The binder covered a charged patch on a winged helix-turn-helix domain-containing protein from Planctomycetota, running from a helical surface and its adjoining loops to a loop between two short strands. It was an antibody Fv, with a heavy and a light variable domain. All structures and effects on binding described here were computed, and none was measured.

Target sequence: MTPNHRSNDPPTSAMAGRDMESSGLARMQRGRCLRAVIETPGLTAREIEDRTEVKAHKRLPELRQSGLVVNGPARVCRISGRRAMTWLPAKHATTSRGDCA

Starting design: VH: EVQLQESGPSLVKPSQTLSLTCSVTGDTSKIYQLSWIRKFPGNKLEYMGYINDEGDTYYHPSLKSRISITRDTSKNQYYLQLNSVTTEDTATYYCASLSRGVWGAGTTVTVSS VL: DIVLTQSPATLSVTPGDSVSLSCRASQSIGLDLHWYQQKSHESPRLLIKYASRRMSGIPSRFSGSGSGTDFTLSINSVETEDFGMYFCQQSREMPFTFGGGTKLEIK

Modelled complex:
Amino acid sequence: MTPNHRSNDPPTSAMAGRDMESSGLARMQRGRCLRAVIETPGLTAREIEDRTEVKAHKRLPELRQSGLVVNGPARVCRISGRRAMTWLPAKHATTSRGDCA
Amino acid sequence: EVQLQESGPSLVKPSQTLSLTCSVTGDTSKIYQLSWIRKFPGNKLEYMGYINDEGDTYYHPSLKSRISITRDTSKNQYYLQLNSVTTEDTATYYCASLSRGVWGAGTTVTVSS
Amino acid sequence: DIVLTQSPATLSVTPGDSVSLSCRASQSIGLDLHWYQQKSHESPRLLIKYASRRMSGIPSRFSGSGSGTDFTLSINSVETEDFGMYFCQQSREMPFTFGGGTKLEIK
């Protein structure tokens, strides 16, 4: 939780069952994206979407926020032909001495 | 679903410019990048280049001095020009969306006097 | 350029046989290898994406395996409609390249 949170209250709880089902789907999709990044570091989001068939543009920032992936050098995307940032596994993804201790 | 169809002359004389059109029908919103590929006699395939949905291009280095790929968004058409052709440019030419796995039917072009 | 070498060049089989087609890359391409079928007078048909992902509508007798430099397309119990050319294509780096093909023909 960052110190600059403006609000993290959900606007409504009427959809709690759907929220839990959606959160399970999103967790599975994040898992697919993370596996793709680990198997093939340096893909763009569009390349990951092509490989995994999930919306990587939404999932990859979530993985970055969780410390599991980082951005790498930009390059021309092989799917779109446009320059885009690449995605890499976080170095020492589970063990940063300053973060994990 | 999307469909691709190549058209243009079947015979071109050496030193002339080969010009082909790729017409796209169906759901054109799914074409991010349109590629041109050619198949030589003997079944060797060569990737020639692409144009993307912003008009940026890539050209195979061996063709860069004489190839041009363009598009007309209002017509959903893509164009290949290959200048200064020789008999070695005789091939079947395809347009394709490789990420979608969709290819046109191909058009055979013979370069001959 | 990354060279893809396919073997054998020709594979003569009887319907019902099971076969394997090889594609070898001149350098590692990870999983960025795709398989196509092309029959006479037809456009290429994408069978397998990313080494092992079978495309929708492709019969389950087709499967792909491999990573890095060595890749295999397998056809379990060849059917008469399977005869034709098969080629691999890499998408690891530009220019994209294709293998020289394997002709699957009736014995």

Residues are numbered sequentially along each chain, without an antibody numbering scheme. Binder residues are marked heavy or light. At the start, the light chain mainly faced the target's D50, R51 and E53, while the heavy chain met the target's R46 and the stretch from I79 to R82. Each variant was made from the working design, the best one up to that point, and compared with it.

## Variant 1: heavy S99D

Introducing heavy S99D was predicted to lower binding to the target. The serine, in CDR-H3, had rested against the target's I79. With aspartate there, the complex could not be modelled with confidence, so the new contacts were unknown. A charged group is costly to strip of water beside a hydrocarbon side chain, and the target's nearby D50 may also have repelled it. The starting sequence remained the working design.

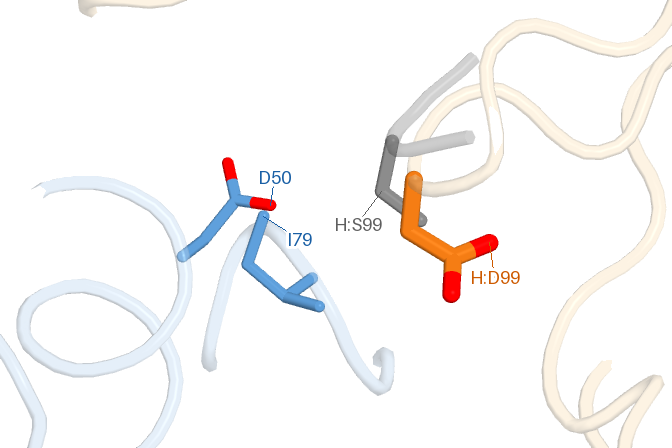
Heavy S99D, overlaid on the earlier design's pose near target D50 and I79, with the old side chain in gray, the new one in orange and target residues in blue. Each close-up shows one of several predicted models, with close polar atoms joined by dashes; only those that persist from model to model count as bonds in the text.

## Variant 2: light F96Q

Light F96Q likely favored complex formation, according to the prediction. The phenylalanine, in CDR-L3, had only grazed the target's R78, and the glutamine made no consistent contact with the target, so the contacts did not explain the gain. This position generally lies near the junction of the two variable domains, and a more flexible, polar residue may have let the surrounding loops settle differently. Light F96Q entered the working design.

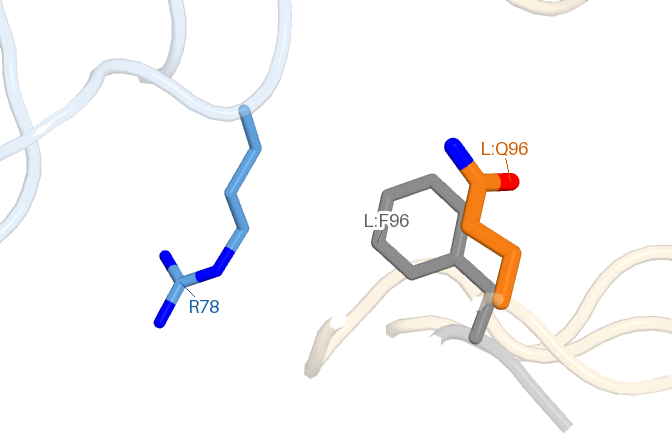
Light F96Q with target R78.

## Variant 3: light D32S

What light D32S did, in the model, was reduce binding sharply. The aspartate, in CDR-L1, had formed a salt bridge with the target's R51, and the serine variant had no reliable placement on the target. Charge is an obvious suspect, but serine is also shorter and offers fewer ways to hydrogen bond. This substitution could not separate charge from size and shape. Light D32 was kept.

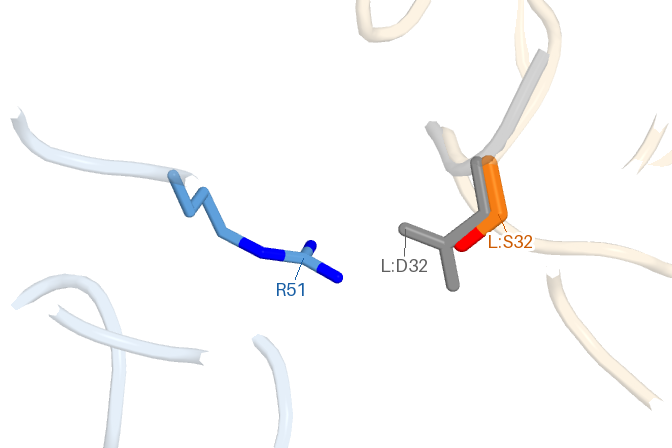
Light D32S, overlaid on the earlier design's pose, with target R51.

## Variant 4: heavy D56Y

Heavy D56Y was a predicted step back from the working design. The aspartate, in CDR-H2, had no lasting contact with the target, yet with tyrosine the binding arrangement became uncertain. No lost contact accounted for this. The ring may have crowded the region near the target's G81, or the missing negative charge may have mattered beside an arginine-rich surface. The substitution was dropped.

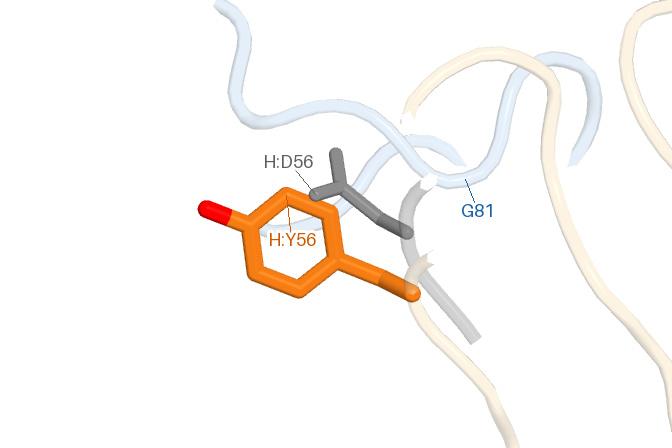
Heavy D56Y with target G81.

## Variant 5: heavy Y32F/light R92G

The complex with the heavy Y32F/light R92G variant was predicted to be far weaker than that of the working design. Heavy Y32, in CDR-H1, had hydrogen bonded to the target's R46 and lain against R46 and S80. Light R92, in CDR-L3, had used its backbone to hydrogen bond to the target's R78, although this brought like charges close together.

Phenylalanine lacks the tyrosine hydroxyl, and glycine both removes a side chain and loosens the backbone. Either could have done harm, and with no dependable model of the complex the blame could not be assigned. Neither substitution was kept.

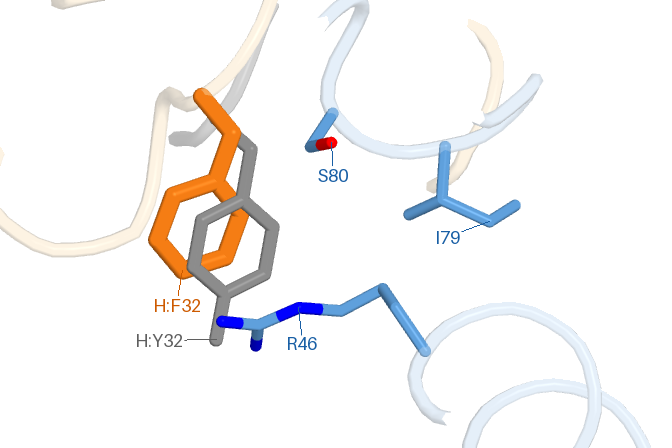
Heavy Y32F with target R46, I79 and S80.

## Variant 6: light Y50K/R53N

The modelling suggested that light Y50K/R53N greatly loosened binding. Both positions lie in CDR-L2. Light Y50 had hydrogen bonded to the target's D50 and pressed against D50 and R51. Light R53 had hydrogen bonded to the backbone of those same residues, while lying along the target's E53 and forming a salt bridge with it.

The variant gave no trustworthy pose. Lysine could in principle pair with the target's D50, but it lacks a flat ring and would bring positive charge near R51. Asparagine is neutral and much shorter than arginine. Both changes plausibly contributed, and the working design stayed as it was.

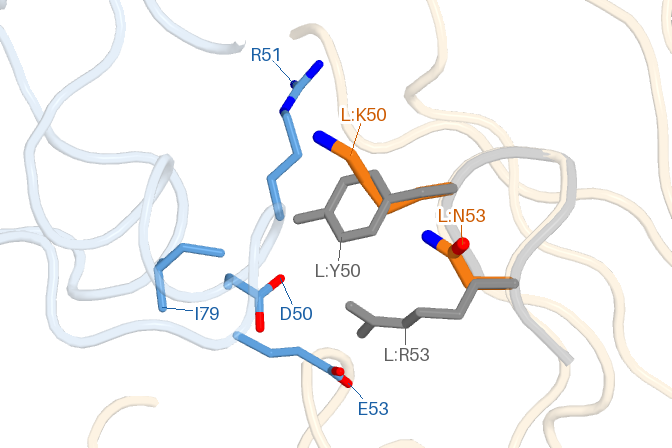
Light Y50K/R53N, overlaid on the earlier design's pose, with target D50, R51, E53 and I79.

## Variant 7: heavy Y32A/light R53H

Introducing heavy Y32A/light R53H was predicted to lower binding severely. Alanine removed the ring and hydroxyl that had met the target's R46 and S80. Histidine, shorter than arginine and mostly uncharged at neutral pH, was an unlikely stand-in for the bonds to the target's D50, R51 and E53. The model could not settle on an arrangement, and because both ends of the interface changed together, neither substitution could be singled out. Both were discarded.

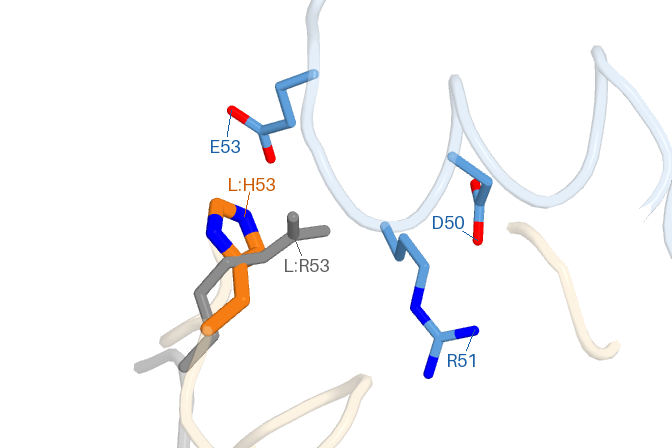
Light R53H with target D50, R51 and E53.

## Variant 8: heavy S99Y

Heavy S99Y likely disfavored complex formation in the model. The tyrosine sat against the target's I79, as serine had, so its extra bulk brought no new partner. Meanwhile heavy Y32 lost its contact with the target's S80, suggesting that the ring had nudged its neighbors. Taken with heavy S99D, this pointed to a site suited to a small, neutral side chain. Serine stayed.

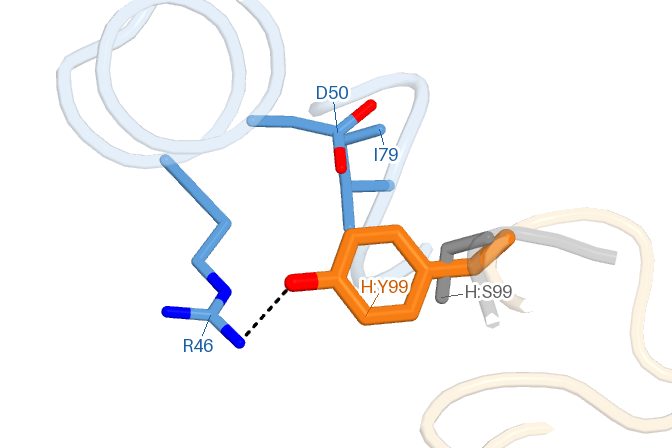
Heavy S99Y with target R46, D50 and I79.

## Variant 9: light R53S

What light R53S did was reduce predicted binding. Serine made no persistent contact with the target, so the salt bridge and packing with E53 disappeared, along with the hydrogen bonds to the backbone of D50 and R51. Here the position was changed alone, which supported the inference that arginine's reach and positive charge were useful. It also fitted the earlier paired variants carrying asparagine or histidine. Light R53 was retained.

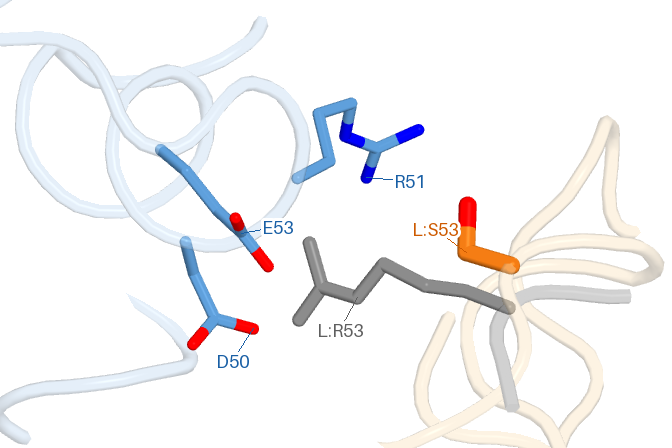
Light R53S with target D50, R51 and E53.

## Variant 10: heavy Y50S/light D32N

Heavy Y50S/light D32N brought essentially no predicted change from the working design. Heavy Y50, in CDR-H2, had lain against the target's G81, and serine no longer made steady contact. Light N32 only brushed the target's L43 and R51, in place of the salt bridge with R51.

Other contacts shifted. Heavy N52 gained packing against the target's G81, light L31 against R51, and light R92 against T40. Heavy Y32 let go of the target's R46, and heavy N52 lost its hydrogen bond to the S80 backbone. These gains and losses may have balanced. The salt bridge was apparently dispensable in this setting, so light D32S may have suffered from more than lost charge: asparagine preserves aspartate's shape, whereas serine does not. The pair was not carried forward.

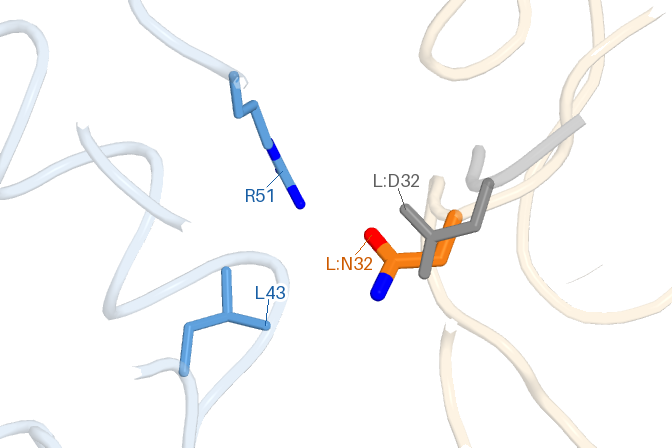
Light D32N with target L43 and R51.

## Variant 11: light K49W

The complex with the light K49W variant was predicted to hold together far less tightly. This lysine belongs to the framework just before CDR-L2, yet it had formed a salt bridge with the target's D50. Tryptophan left the pose undetermined. It probably hurt by replacing a complementary charge with a bulky, rigid ring beside an acidic patch. Light K49 stayed.

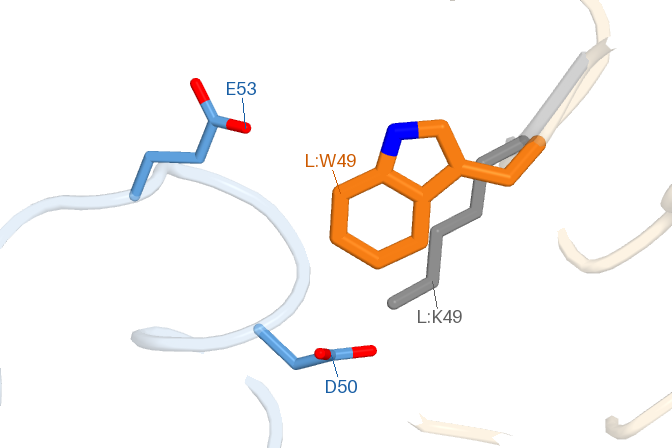
Light K49W, overlaid on the earlier design's pose, with target D50 and E53.

## Variant 12: light R92M

The modelling suggested that light R92M loosened binding substantially, and it produced no convincing complex. Methionine should have relieved the like-charge approach to the target's R78 while leaving the backbone able to hydrogen bond, so the old contacts did not explain the loss. The arginine side chain may have helped to position CDR-L3, which would also fit the variant containing light R92G. Arginine was kept.

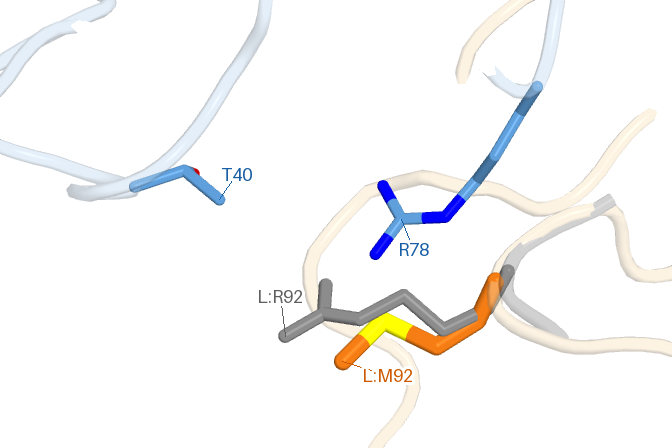
Light R92M with target T40 and R78.

## Variant 13: heavy Q33I

Introducing heavy Q33I was predicted to raise binding. The glutamine, in CDR-H1, had leaned on the target's I79 and S80 without hydrogen bonding to either. Isoleucine kept those contacts and added G81, although heavy S99 lost touch with I79. A branched hydrocarbon probably suited this loop better, since it could fit against it without burying an unpaired amide. Heavy Q33I joined light F96Q in the working design.

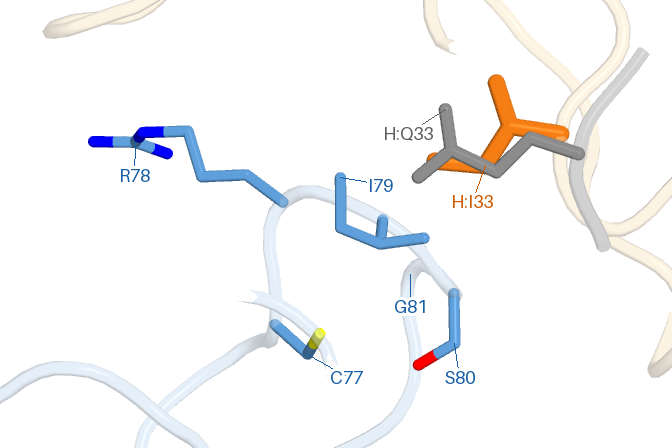
Heavy Q33I with the target stretch from C77 to G81.

## Variant 14: light Y50F

Light Y50F likely disfavored complex formation, and by a large predicted margin. Phenylalanine still lay against the target's D50 and R51, but the hydrogen bond to D50 was gone. Because only the hydroxyl had been removed, this was good evidence that the ring alone was insufficient. Covering a carboxylate without offering it a hydrogen bond is generally costly. The substitution was dropped.

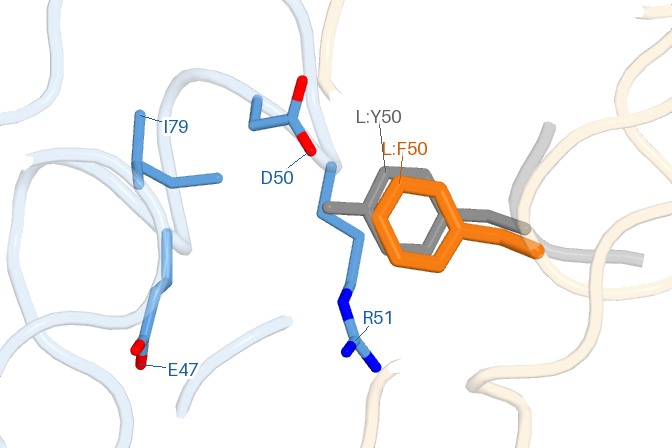
Light Y50F with target E47, D50, R51 and I79.

## Variant 15: light G30Y/Y50W

What light G30Y/Y50W did was boost predicted binding. Light G30, in CDR-L1, had made no regular contact, whereas tyrosine lay against the target's T40 and P41. Tryptophan preserved the hydrogen bond to the target's D50, presumably through its ring NH, and its packing shifted from D50 and R51 to L43 and R51.

Elsewhere, heavy I33 reached the target's R78, light L31 met E39, and the backbone of light S91 hydrogen bonded to R78. The hydrogen bond from heavy Y32 to the target's R46 was lost, as was the salt bridge from light D32 to R51. The wider packing probably outweighed these losses, though neither substitution could be credited alone. Both were kept.

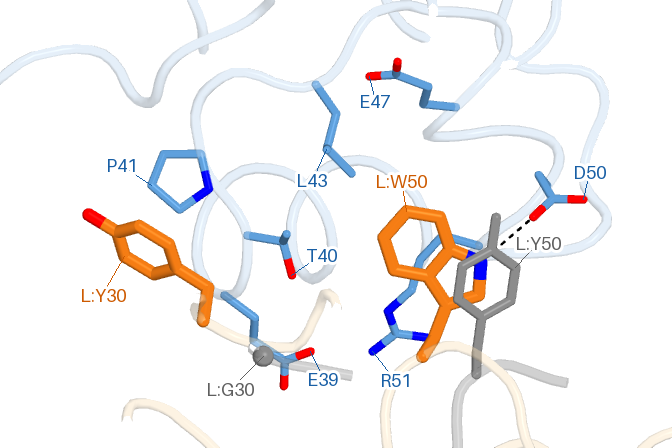
Light G30Y/Y50W with target E39, T40, P41, L43, E47, D50 and R51.

## What the predictions favor

The best design carried heavy Q33I and light G30Y/Y50W/F96Q. Its predicted binding was far better than that of the start, with moderate confidence in the modelled interface.

Final design: VH: EVQLQESGPSLVKPSQTLSLTCSVTGDTSKIYILSWIRKFPGNKLEYMGYINDEGDTYYHPSLKSRISITRDTSKNQYYLQLNSVTTEDTATYYCASLSRGVWGAGTTVTVSS VL: DIVLTQSPATLSVTPGDSVSLSCRASQSIYLDLHWYQQKSHESPRLLIKWASRRMSGIPSRFSGSGSGTDFTLSINSVETEDFGMYFCQQSREMPQTFGGGTKLEIK

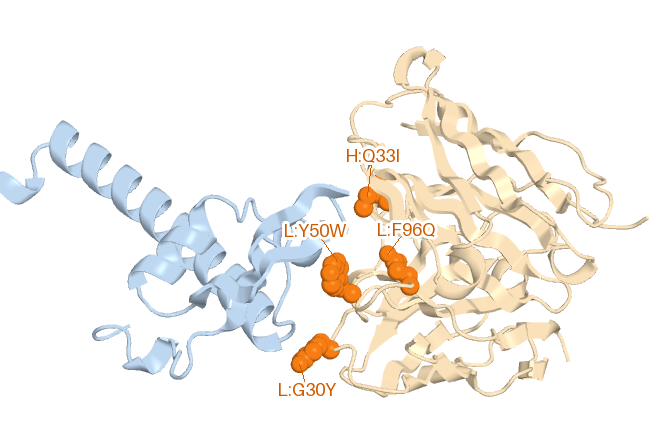
The whole final complex, with the target in pale blue, the binder in pale orange and side chains that differ from the start as orange spheres.

Around the target's D50 and E53, the predictions favored long, positive side chains at light 49 and 53, and an aromatic residue able to donate a hydrogen bond at light 50. Along the target's R78 to G81, they favored a branched hydrophobic residue at heavy 33 and a small, neutral one at heavy 99. Heavy D53 and E54 paired with the target's R82, and heavy N52 bonded to the G81 backbone, though these were never varied. Tyrosine at light 30 extended the interface over the target's T40 and P41, but was tested only alongside light W50. Glutamine at light 96 and arginine at light 92 were preferred for less evident reasons.

The changes to avoid were removing the positive charges at light 49, 53 or 92, leaving the ring at light 50 without a donor, shrinking light 32 to serine, placing an acid or a large ring at heavy 99, and putting tyrosine at heavy 56. Overall, the predictions favored a binder that met the target's acidic patch with positive charges and hydrogen bond donors, and covered the flanking loops with closely fitting nonpolar surfaces.